# Mutating an antibody against the SMARCA2 bromodomain

The target is the bromodomain of human SWI/SNF-related matrix-associated actin-dependent regulator of chromatin subfamily A member 2 (SMARCA2).

Target, whose residues carry no prefix: PNPPKLTKQMNAIIDTVINYKDRCNVEKVPSNSQLEIEGNSSGRQLSEVFIQLPSRKELPEYYELIRKPVDFKKIKERIRNHKYRSLGDLEKDVMLLCHNAQTFNLEGSQIYEDSIVLQSVFKSARQKI

Starting antibody Fv, with heavy (H:) and light (L:) chains each numbered sequentially: VH: QVQLQESGPGLVKPSETLSLTCTVSGFSISDSSLHWVRQAPGKGLEWLGVILPGGKKYYNTPFTSRLTISVDTSKNQFSLKLSSVTAADTAVYYCARIQSGGLGHWGQGTLVTVSS VL: EIVLTQSPDFQSVTPKEKVTITCRASQSVFFLLHWYQQKPDQSPKLLIKHATELLSGIPSRFSGSGSGTDFTLTINSLEAEDAATYYCQQRLYSSWTFGQGTKLEIK

Computed backbone of the complex, before any changes:
């Protein structure tokens, strides 16, 4: 088992990444719209599409291209089960998650760009520890 | 070989619509994030907006009511329309393509002058 | 809107000297900051991506550093061909902004 401090650090970093929200100006309209949260939209959680990958049945071509699939659900499981021996080990899986998204999706697509932002958020959160 | 080329009228009258086309080669326009940037004479760069693969668009806030970016995939072109122009819209207009998170491919730019 | 403020606006420099240009963001952009070079009558050219990553073909005398709100572009041993205007640009979301530019001239 890892030291409790290390596990706490890993969870703090990963929660920062998972909870990060995009507050882009395009999603904020001057007048009220059909959004559930009017004018006070909390923004878009970038990690949402990465929490749990589609199944092999839902998107078989993904698994033909991506050799080592990983999502945030799996990463959190690995933290809980002490599979990471260091923050560097955690980082490798987060970067793999983002690299997989960059491999499968077109450059400039929303998912591709979100993965770039999540990489930077991770690096910053780790640097502050 | 990625290339982008802006084209359109060099002179536009105030209150009218500025309309530009960017013709691209070396890539499929539907496969890239495509941006418009302008630069008023002697001034800095100003980002106008982007169209993503899949068609989603984002515009810089001051332009949301006047700016339209569109794509014609059959011609490998994307376009800019800016309505209700004034002298403040006089600038060199660039189209650009994303490369590794930044604007790595640029057209040569085209000057548009807004004058009576 | 995320405002990027560059310093200095203008600098007259001597070849072979070290030049430092700063960019300050009004809020954290993490490492999502790029540097561009624009020579007179030319399109901008991307030099450095994500604060520190030199693009292929860019001379090694260029380097970038920083994260969060404070960023630096360094030209180590300036060449005459480096006379240009330099812009920082943040790409945190789909709402990009440029700094106002820093013009370098050679003495």
């Amino acid at each position: 088992p890892n030291p409790p401090k290390l596990t706490k650090q890993m969870n703090a970093i990963i929660d920062t990444v998972i909870n990060y929200k995009d507050r882009c100006n395009v999603e904020k309209v001057p007048s009220n719209s059909q959004l559930e949260i009017e004018g006070n939209s909390s923004g878009r959680q970038l990690s949402e599409v990465f929490i749990q990958l589609p199944s092999r049945k839902e998107l078989p071509e993904y698994y033909e291209l991506i050799r080592k699939p990983v999502d945030f659900k799996k990463i959190k499981e690995r933290i809980r089960n002490h599979k990471y021996r260091s923050l560097g080990d955690l980082e490798k899986d987060v970067m793999l998650l983002c690299h997989n998204a960059q491999t499968f999706n077109l450059e400039g697509s929303q998912i591709y760009e979100d993965s770039i932002v999540l990489q930077s958020v991770f690096k910053s959160a780790r640097q502050k520890i | 070989q990625v290339q982008l080329q802006e084209s359109g009228p060099g002179l536009v009258k105030p209150s009218e619509t500025l309309s530009l086309t960017c013709t691209v080669s070396g890539f499929s326009i539907s496969d890239s994030s495509l941006h418009w940037v302008r630069q008023a004479p002697g001034k800095g760069l100003e980002w106008l907006g982007v169209i993503l693969p899949g068609g989603k668009k984002y515009y810089n806030t001051p332009f949301t009511s006047r700016l339209t970016i569109s794509v014609d995939t059959s011609k490998n072109q994307f376009s800019l329309k800016l309505s209700s122009v004034t002298a403040a819209d006089t600038a060199v207009y660039y189209c650009a393509r994303i490369q590794s998170g930044g604007l790595g491919h640029w057209g040569q730019g085209t000057l548009v002058t807004v004058s009576s | 809107e995320i405002v990027l403020t560059q310093s200095p606006d203008f600098q007259s420099v001597t070849p072979k000297e070290k030049v430092t240009i700063t960019c300050r963001a009004s809020q954290s952009v993490f490492f999502l900051l790029h540097w561009y070079q624009q020579k007179p009558d030319q399109s901008p050219k991307l030099l450095i991506k994500h604060a520190t990553e030199l693009l292929s073909g860019i001379p090694s005398r260029f380097s970038g550093s920083g994260s969060g709100t404070d960023f630096t572009l360094t030209i180590n041993s300036l060449e005459a061909e480096d006379a240009a205007t330099y812009y920082c640009q943040q790409r945190l979301y789909s709402s990009w902004t440029f700094g106002q530019g820093t013009k370098l001239e050679i003495k």

All structures and outcomes are computed, not measured, with each effect judged by comparing predicted interfaces.

Trial 1. What does H:Asp31Lys do to the starting design? Prediction: It scores about level with the parent, meaning the best design so far, and is not kept. Either side chain in CDR-H1 rests against target Leu106, which suggests that charge matters little to this contact.

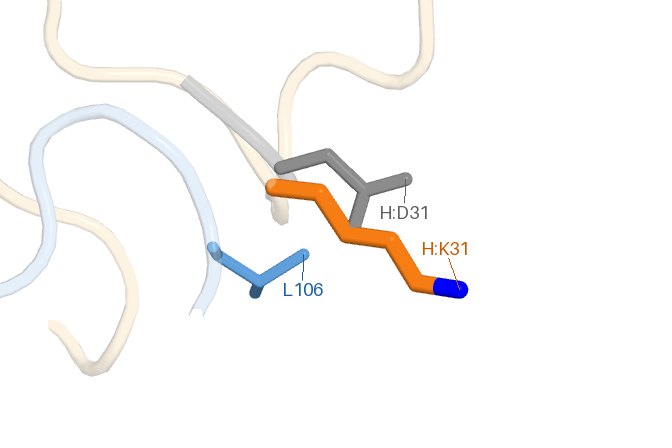
H:Asp31Lys beside target Leu106, with the old binder overlaid on the new pose, the old side chain gray, the new one orange and the target blue. The close-ups each come from a single predicted structure, whose polar contacts are dashed; only those that persist from model to model count as bonds in the text.

Trial 2. How does H:Tyr59Gln fare? Prediction: The mutation is predicted to be harmless but no gain, so the parent stays. The CDR-H2 tyrosine only grazes target Asn25 and glutamine finds no lasting partner, so there seems little to lose.

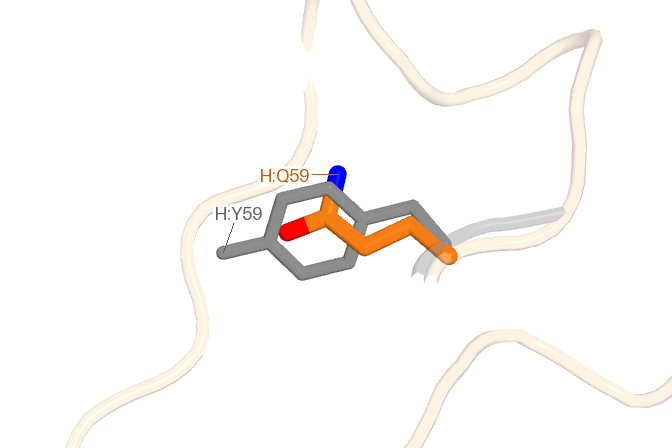
H:Tyr59Gln, with no target residue near enough to draw.

Trial 3. What follows from L:Phe30Leu? Prediction: Predicted affinity increases, and this design becomes the parent. In CDR-L1, leucine keeps the ring's contacts with Ser120, Val121 and Ser124 on a target helix while giving up Tyr20. A nonaromatic hydrophobic side chain may fit this surface more comfortably, though the contacts alone do not explain the gain.

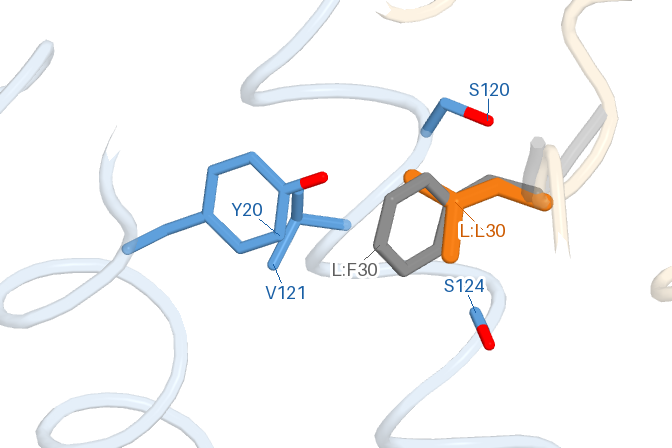
L:Phe30Leu with target Tyr20, Ser120, Val121 and Ser124.

Trial 4. What happens with H:Ser32Asn and L:Phe31Ser/Leu92Trp? Prediction: The design scores far below the parent and is dropped. In the parent, L:Phe31 lies against target Lys123 and Ser124 and hydrogen-bonds through its backbone to Ser120, while the other two residues make only glancing contact. The mutant cannot be placed reliably, so its contacts are unknown. Losing the ring's packing is a plausible cause, but so is crowding by tryptophan.

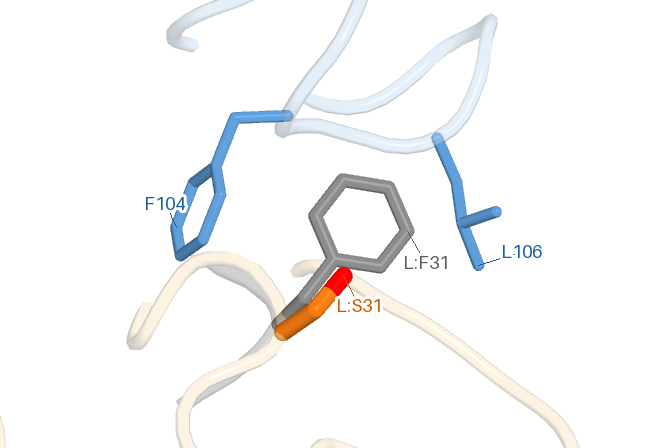
L:Phe31Ser with target Phe104 and Leu106, the old binder overlaid on the new pose.

Trial 5. How do H:Ser33Ala/Ile98Ala and L:Ser95Pro affect the design? Prediction: Predicted affinity is much lower, and the parent stands. H:Ser33 sits against target Gly108 and H:Ile98 against Glu107, but the alanines hardly reach this loop. Position L:95 swaps a faint contact with Cys24 for one with Gln34. The antibody shifts, losing packing and a hydrogen bond at Gln110. The smaller side chains may leave the target loop unsupported, although proline could also reshape CDR-L3.

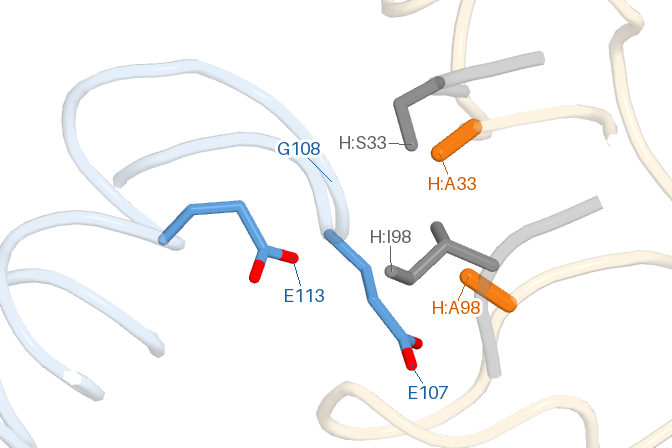
H:Ser33Ala/Ile98Ala with target Glu107, Gly108 and Glu113.

Trial 6. Where do H:Leu52Thr/Pro53Gln and L:Ser94Arg leave the design? Prediction: It comes out behind in the prediction and is set aside. Threonine loses leucine's packing against target Gln110, and glutamine keeps only Ser109 of proline's contacts with Leu106, Gly108 and Ser109. Position L:94 moves from Cys24 to Glu113, and H:Tyr58 lets go of Gln110. Thinner nonpolar packing by CDR-H2 may be responsible, though no mutation is isolated.

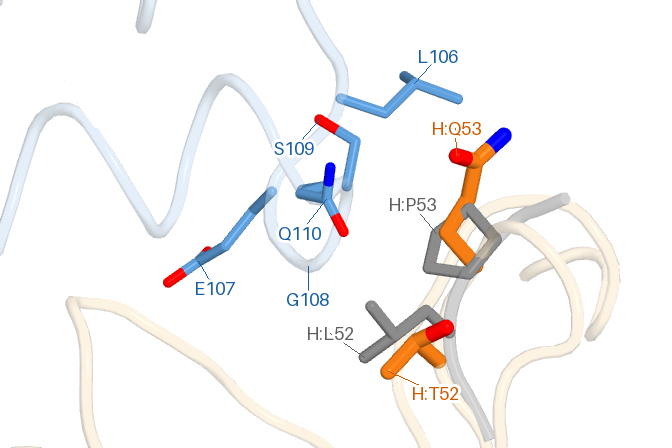
H:Leu52Thr/Pro53Gln with target Leu106 through Gln110.

Trial 7. What comes of H:Pro53Ile/Gln99Lys and L:Ser94Thr? Prediction: The combination is predicted to be helpful, and all three mutations carry forward. Isoleucine retains proline's contacts with target Leu106, Gly108 and Ser109 and adds a backbone-to-backbone hydrogen bond with Gly108. Proline lacks an amide hydrogen, so replacing it may enable that bond. Position H:99 still only skims Glu107, and L:94 loosens its contact with Cys24. The new bond is an attractive explanation, but the gain belongs to the set.

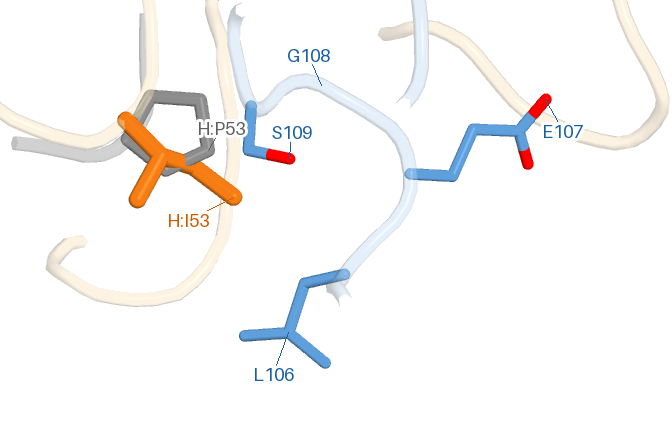
H:Pro53Ile with target Leu106, Glu107, Gly108 and Ser109.

Trial 8. What is the effect of H:Asp31Arg/Gly101Ser and L:Tyr93Ser? Prediction: The design scores above the parent and replaces it. Arginine touches target Leu106 as aspartate does, and H:Ser101 preserves glycine's backbone hydrogen bond to Glu107. At L:93, tyrosine's contacts with Asp22 and Arg23 give way to serine's with Cys24, while H:Thr61 gains a hydrogen bond to Asn25. These modest changes do not reveal which mutation matters.

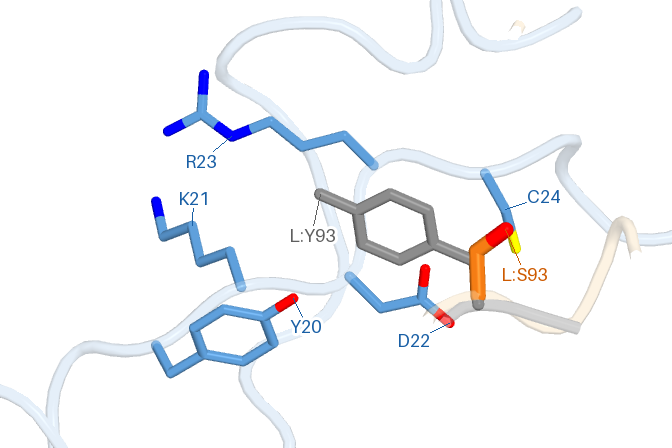
L:Tyr93Ser with target Tyr20 through Cys24.

Trial 9. How do H:Ile53Val/Lys56Arg and L:Ser93Tyr fare? Prediction: Predicted affinity is about unchanged, so the parent remains. Valine loses target Leu106 but keeps the Gly108 backbone bond. Arginine adds a salt bridge to Glu27 yet, like lysine, sits near the positive Arg44. Tyrosine reaches beyond Cys24 to Tyr20, Asp22 and Arg23, while the bond from H:Thr61 to Asn25 disappears. Gains and losses may cancel.

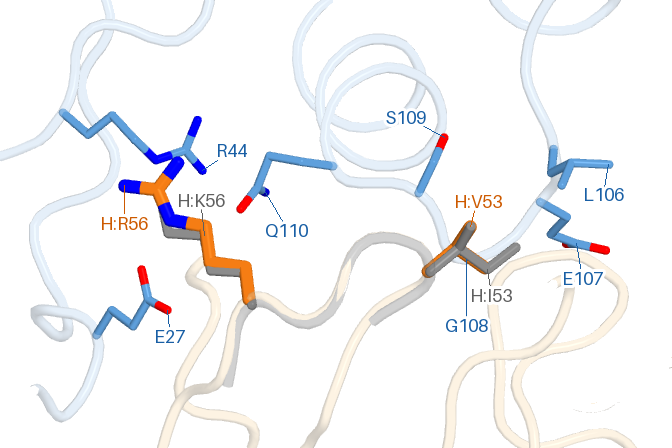
H:Ile53Val/Lys56Arg with target Glu27, Arg44 and Leu106 through Gln110.

Trial 10. What does L:Leu30Met do? Prediction: It roughly ties with the parent and is not adopted. Methionine covers target Ser120, Val121 and Ser124 as leucine does, and also reaches Tyr20. Since phenylalanine touches Tyr20 too, the preference here seems to concern an aliphatic side chain more than that particular contact.

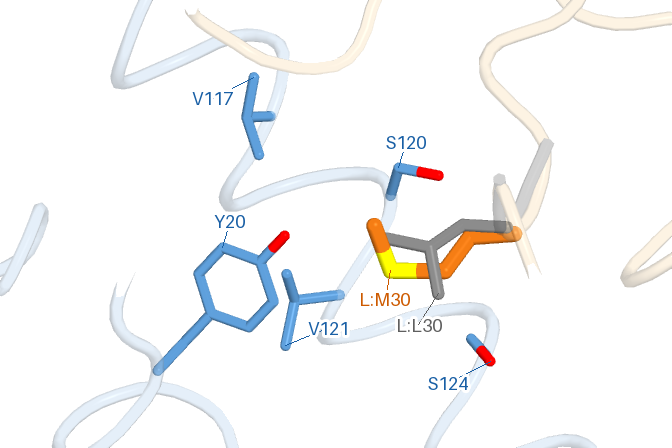
L:Leu30Met with target Tyr20, Val117, Ser120, Val121 and Ser124.

Trial 11. What happens with H:Arg31Tyr? Prediction: Predicted affinity holds steady, and arginine stays. Tyrosine takes over the same contact with target Leu106. Acidic, basic and aromatic residues all make it, so this position appears permissive.

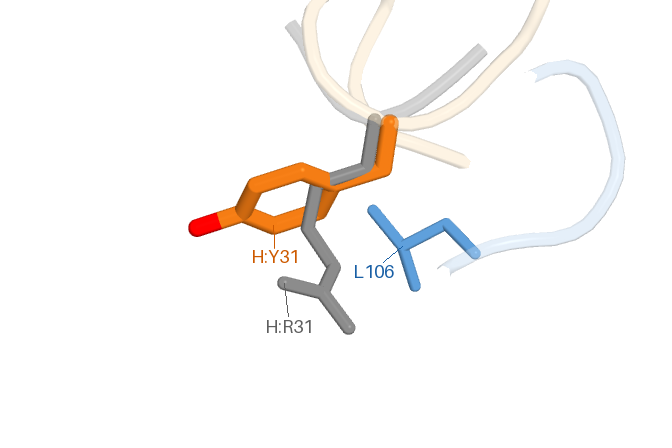
H:Arg31Tyr beside target Leu106.

Trial 12. What follows from H:Tyr59Leu and L:Leu32Tyr/Thr94Met? Prediction: Predicted affinity decreases sharply, and the mutations are discarded. L:Leu32 nestles against target Val117 and Ser120, whereas tyrosine meets Ile116 and hydrogen-bonds to Gln119. The antibody moves, and L:Leu30 loses Val121 and Ser124. Position H:59 keeps a backbone bond to Asn25 but trades Lys28 for Glu27, and L:94 goes from faint contacts to packing against Glu113. The larger tyrosine may push CDR-L1 out of place on the helix, though the other mutations could contribute.

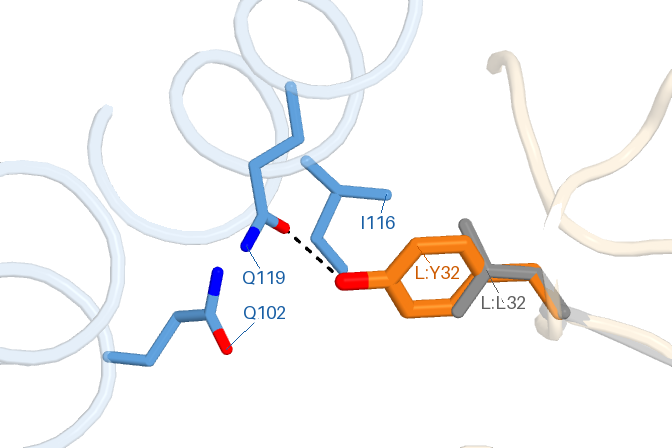
L:Leu32Tyr with target Gln102, Ile116 and Gln119, the old binder overlaid on the new pose.

Trial 13. What comes of H:Tyr58Ala/Lys99Asn and L:Ser95Phe? Prediction: The design scores below the parent, which is retained. H:Tyr58 lies against target Cys24 and Gln110 and hydrogen-bonds to the latter. In the altered pose, alanine touches Ile37 instead, and H:Leu52 also leaves Gln110. Phenylalanine replaces serine's slight contacts with packing against Val26, Leu35 and Ile37, while H:99 stays marginal. The new hydrophobic contacts apparently fail to make up for the lost hold on Gln110.

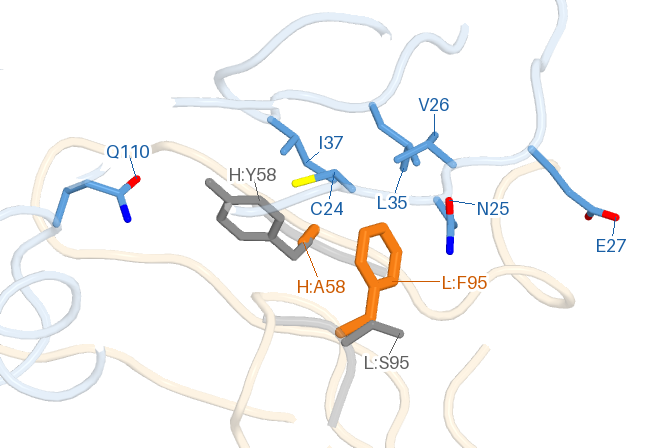
H:Tyr58Ala and L:Ser95Phe with target Cys24 through Glu27, Leu35, Ile37 and Gln110.

Trial 14. How do H:Leu52Tyr/Ile98Leu and L:Thr94Ser affect the design? Prediction: Together they are predicted to be harmless, without displacing the parent. Tyrosine keeps leucine's contact with target Gln110, and H:Leu98 keeps isoleucine's with Glu107 and Glu113. Serine hydrogen-bonds to Asp22, which threonine merely brushes. Both heavy-chain positions seem to accept substitutes large enough to preserve their packing.

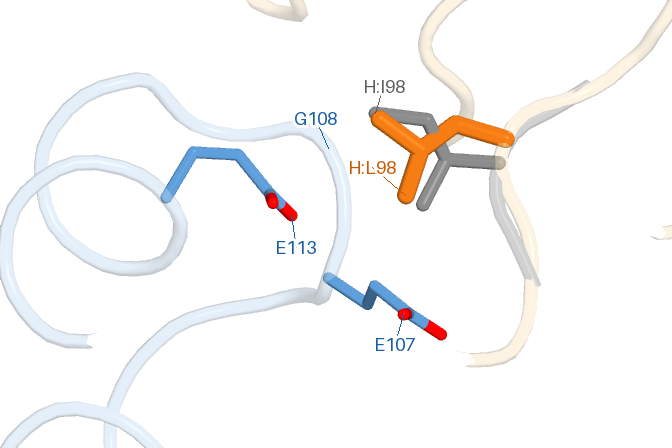
H:Ile98Leu with target Glu107, Gly108 and Glu113.

Trial 15. Where do H:Ser33His/Lys99Tyr and L:Ser95Phe leave the design? Prediction: It comes out far behind in the prediction and is not kept. Histidine retains serine's contact with target Gly108 and adds a hydrogen bond to its backbone. Tyrosine loses lysine's light touch on Glu107, and phenylalanine meets Val26 and Glu27 where serine skims Cys24 and Asn25. The antibody settles differently, shedding contacts with Leu106 and Gln110. Added bulk at any of these sites may force that move.

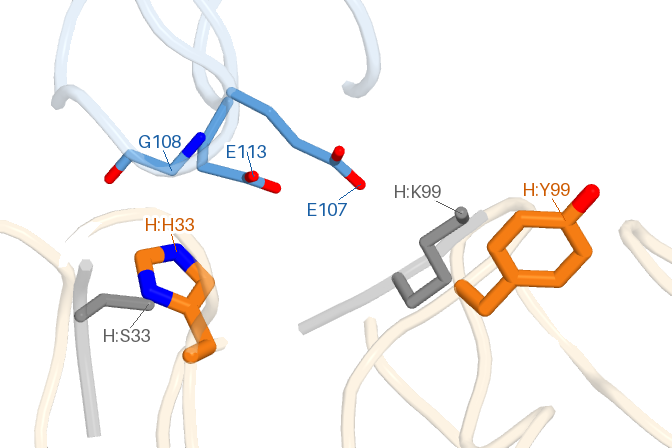
H:Ser33His/Lys99Tyr with target Glu107, Gly108 and Glu113.

Trial 16. What is the effect of H:Lys56Gln? Prediction: The design scores about the same as the parent, so lysine stays. Glutamine removes a positive charge near target Arg44, but also loses the contact with Glu27 and only grazes Gln110. Relief from repulsion may offset the lost contact, or neither may matter much.

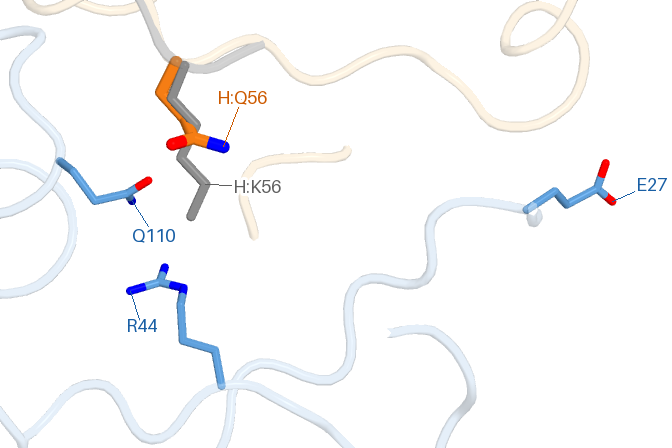
H:Lys56Gln with target Glu27, Arg44 and Gln110.

The best design overall is the one from trial 8, with predicted affinity far higher than at the start and a confidently modelled interface. It carries H:Asp31Arg/Pro53Ile/Gln99Lys/Gly101Ser and L:Phe30Leu/Tyr93Ser/Ser94Thr.

Final sequence: VH: QVQLQESGPGLVKPSETLSLTCTVSGFSISRSSLHWVRQAPGKGLEWLGVILIGGKKYYNTPFTSRLTISVDTSKNQFSLKLSSVTAADTAVYYCARIKSSGLGHWGQGTLVTVSS VL: EIVLTQSPDFQSVTPKEKVTITCRASQSVLFLLHWYQQKPDQSPKLLIKHATELLSGIPSRFSGSGSGTDFTLTINSLEAEDAATYYCQQRLSTSWTFGQGTKLEIK

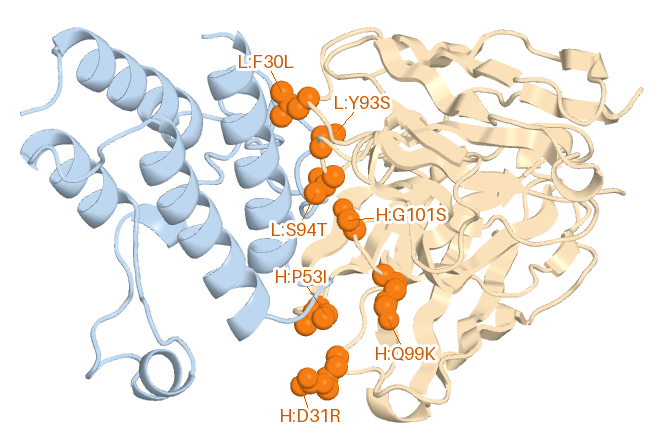
The final complex, with the target pale blue, the binder pale orange and side chains that differ from the start as orange spheres.

The predictions favor a binder that holds both the target's Leu106 to Ser109 loop and the helix that follows. At the loop, they favor a small serine at H:33, isoleucine or valine at H:53 with a backbone bond to Gly108, isoleucine or leucine at H:98, and backbone bonds from H:100 and H:101 to Glu107. Target Gln110 is best served by H:Tyr58 and a sizeable residue, leucine or tyrosine, at H:52. Further along the helix, the favored pattern is leucine or methionine at L:30, phenylalanine at L:31, leucine at L:32 and a salt bridge from L:Arg91, itself never varied, to Glu113. Positions H:31 and H:56 look tolerant.

The predictions argue against shrinking H:52, H:58, H:98 or L:31, and against adding bulk at H:33, L:32 or L:95, although each warning rests on combined mutations. Above all, they disfavor new contacts that come at the cost of shifting the antibody away from its existing hold on the loop and helix.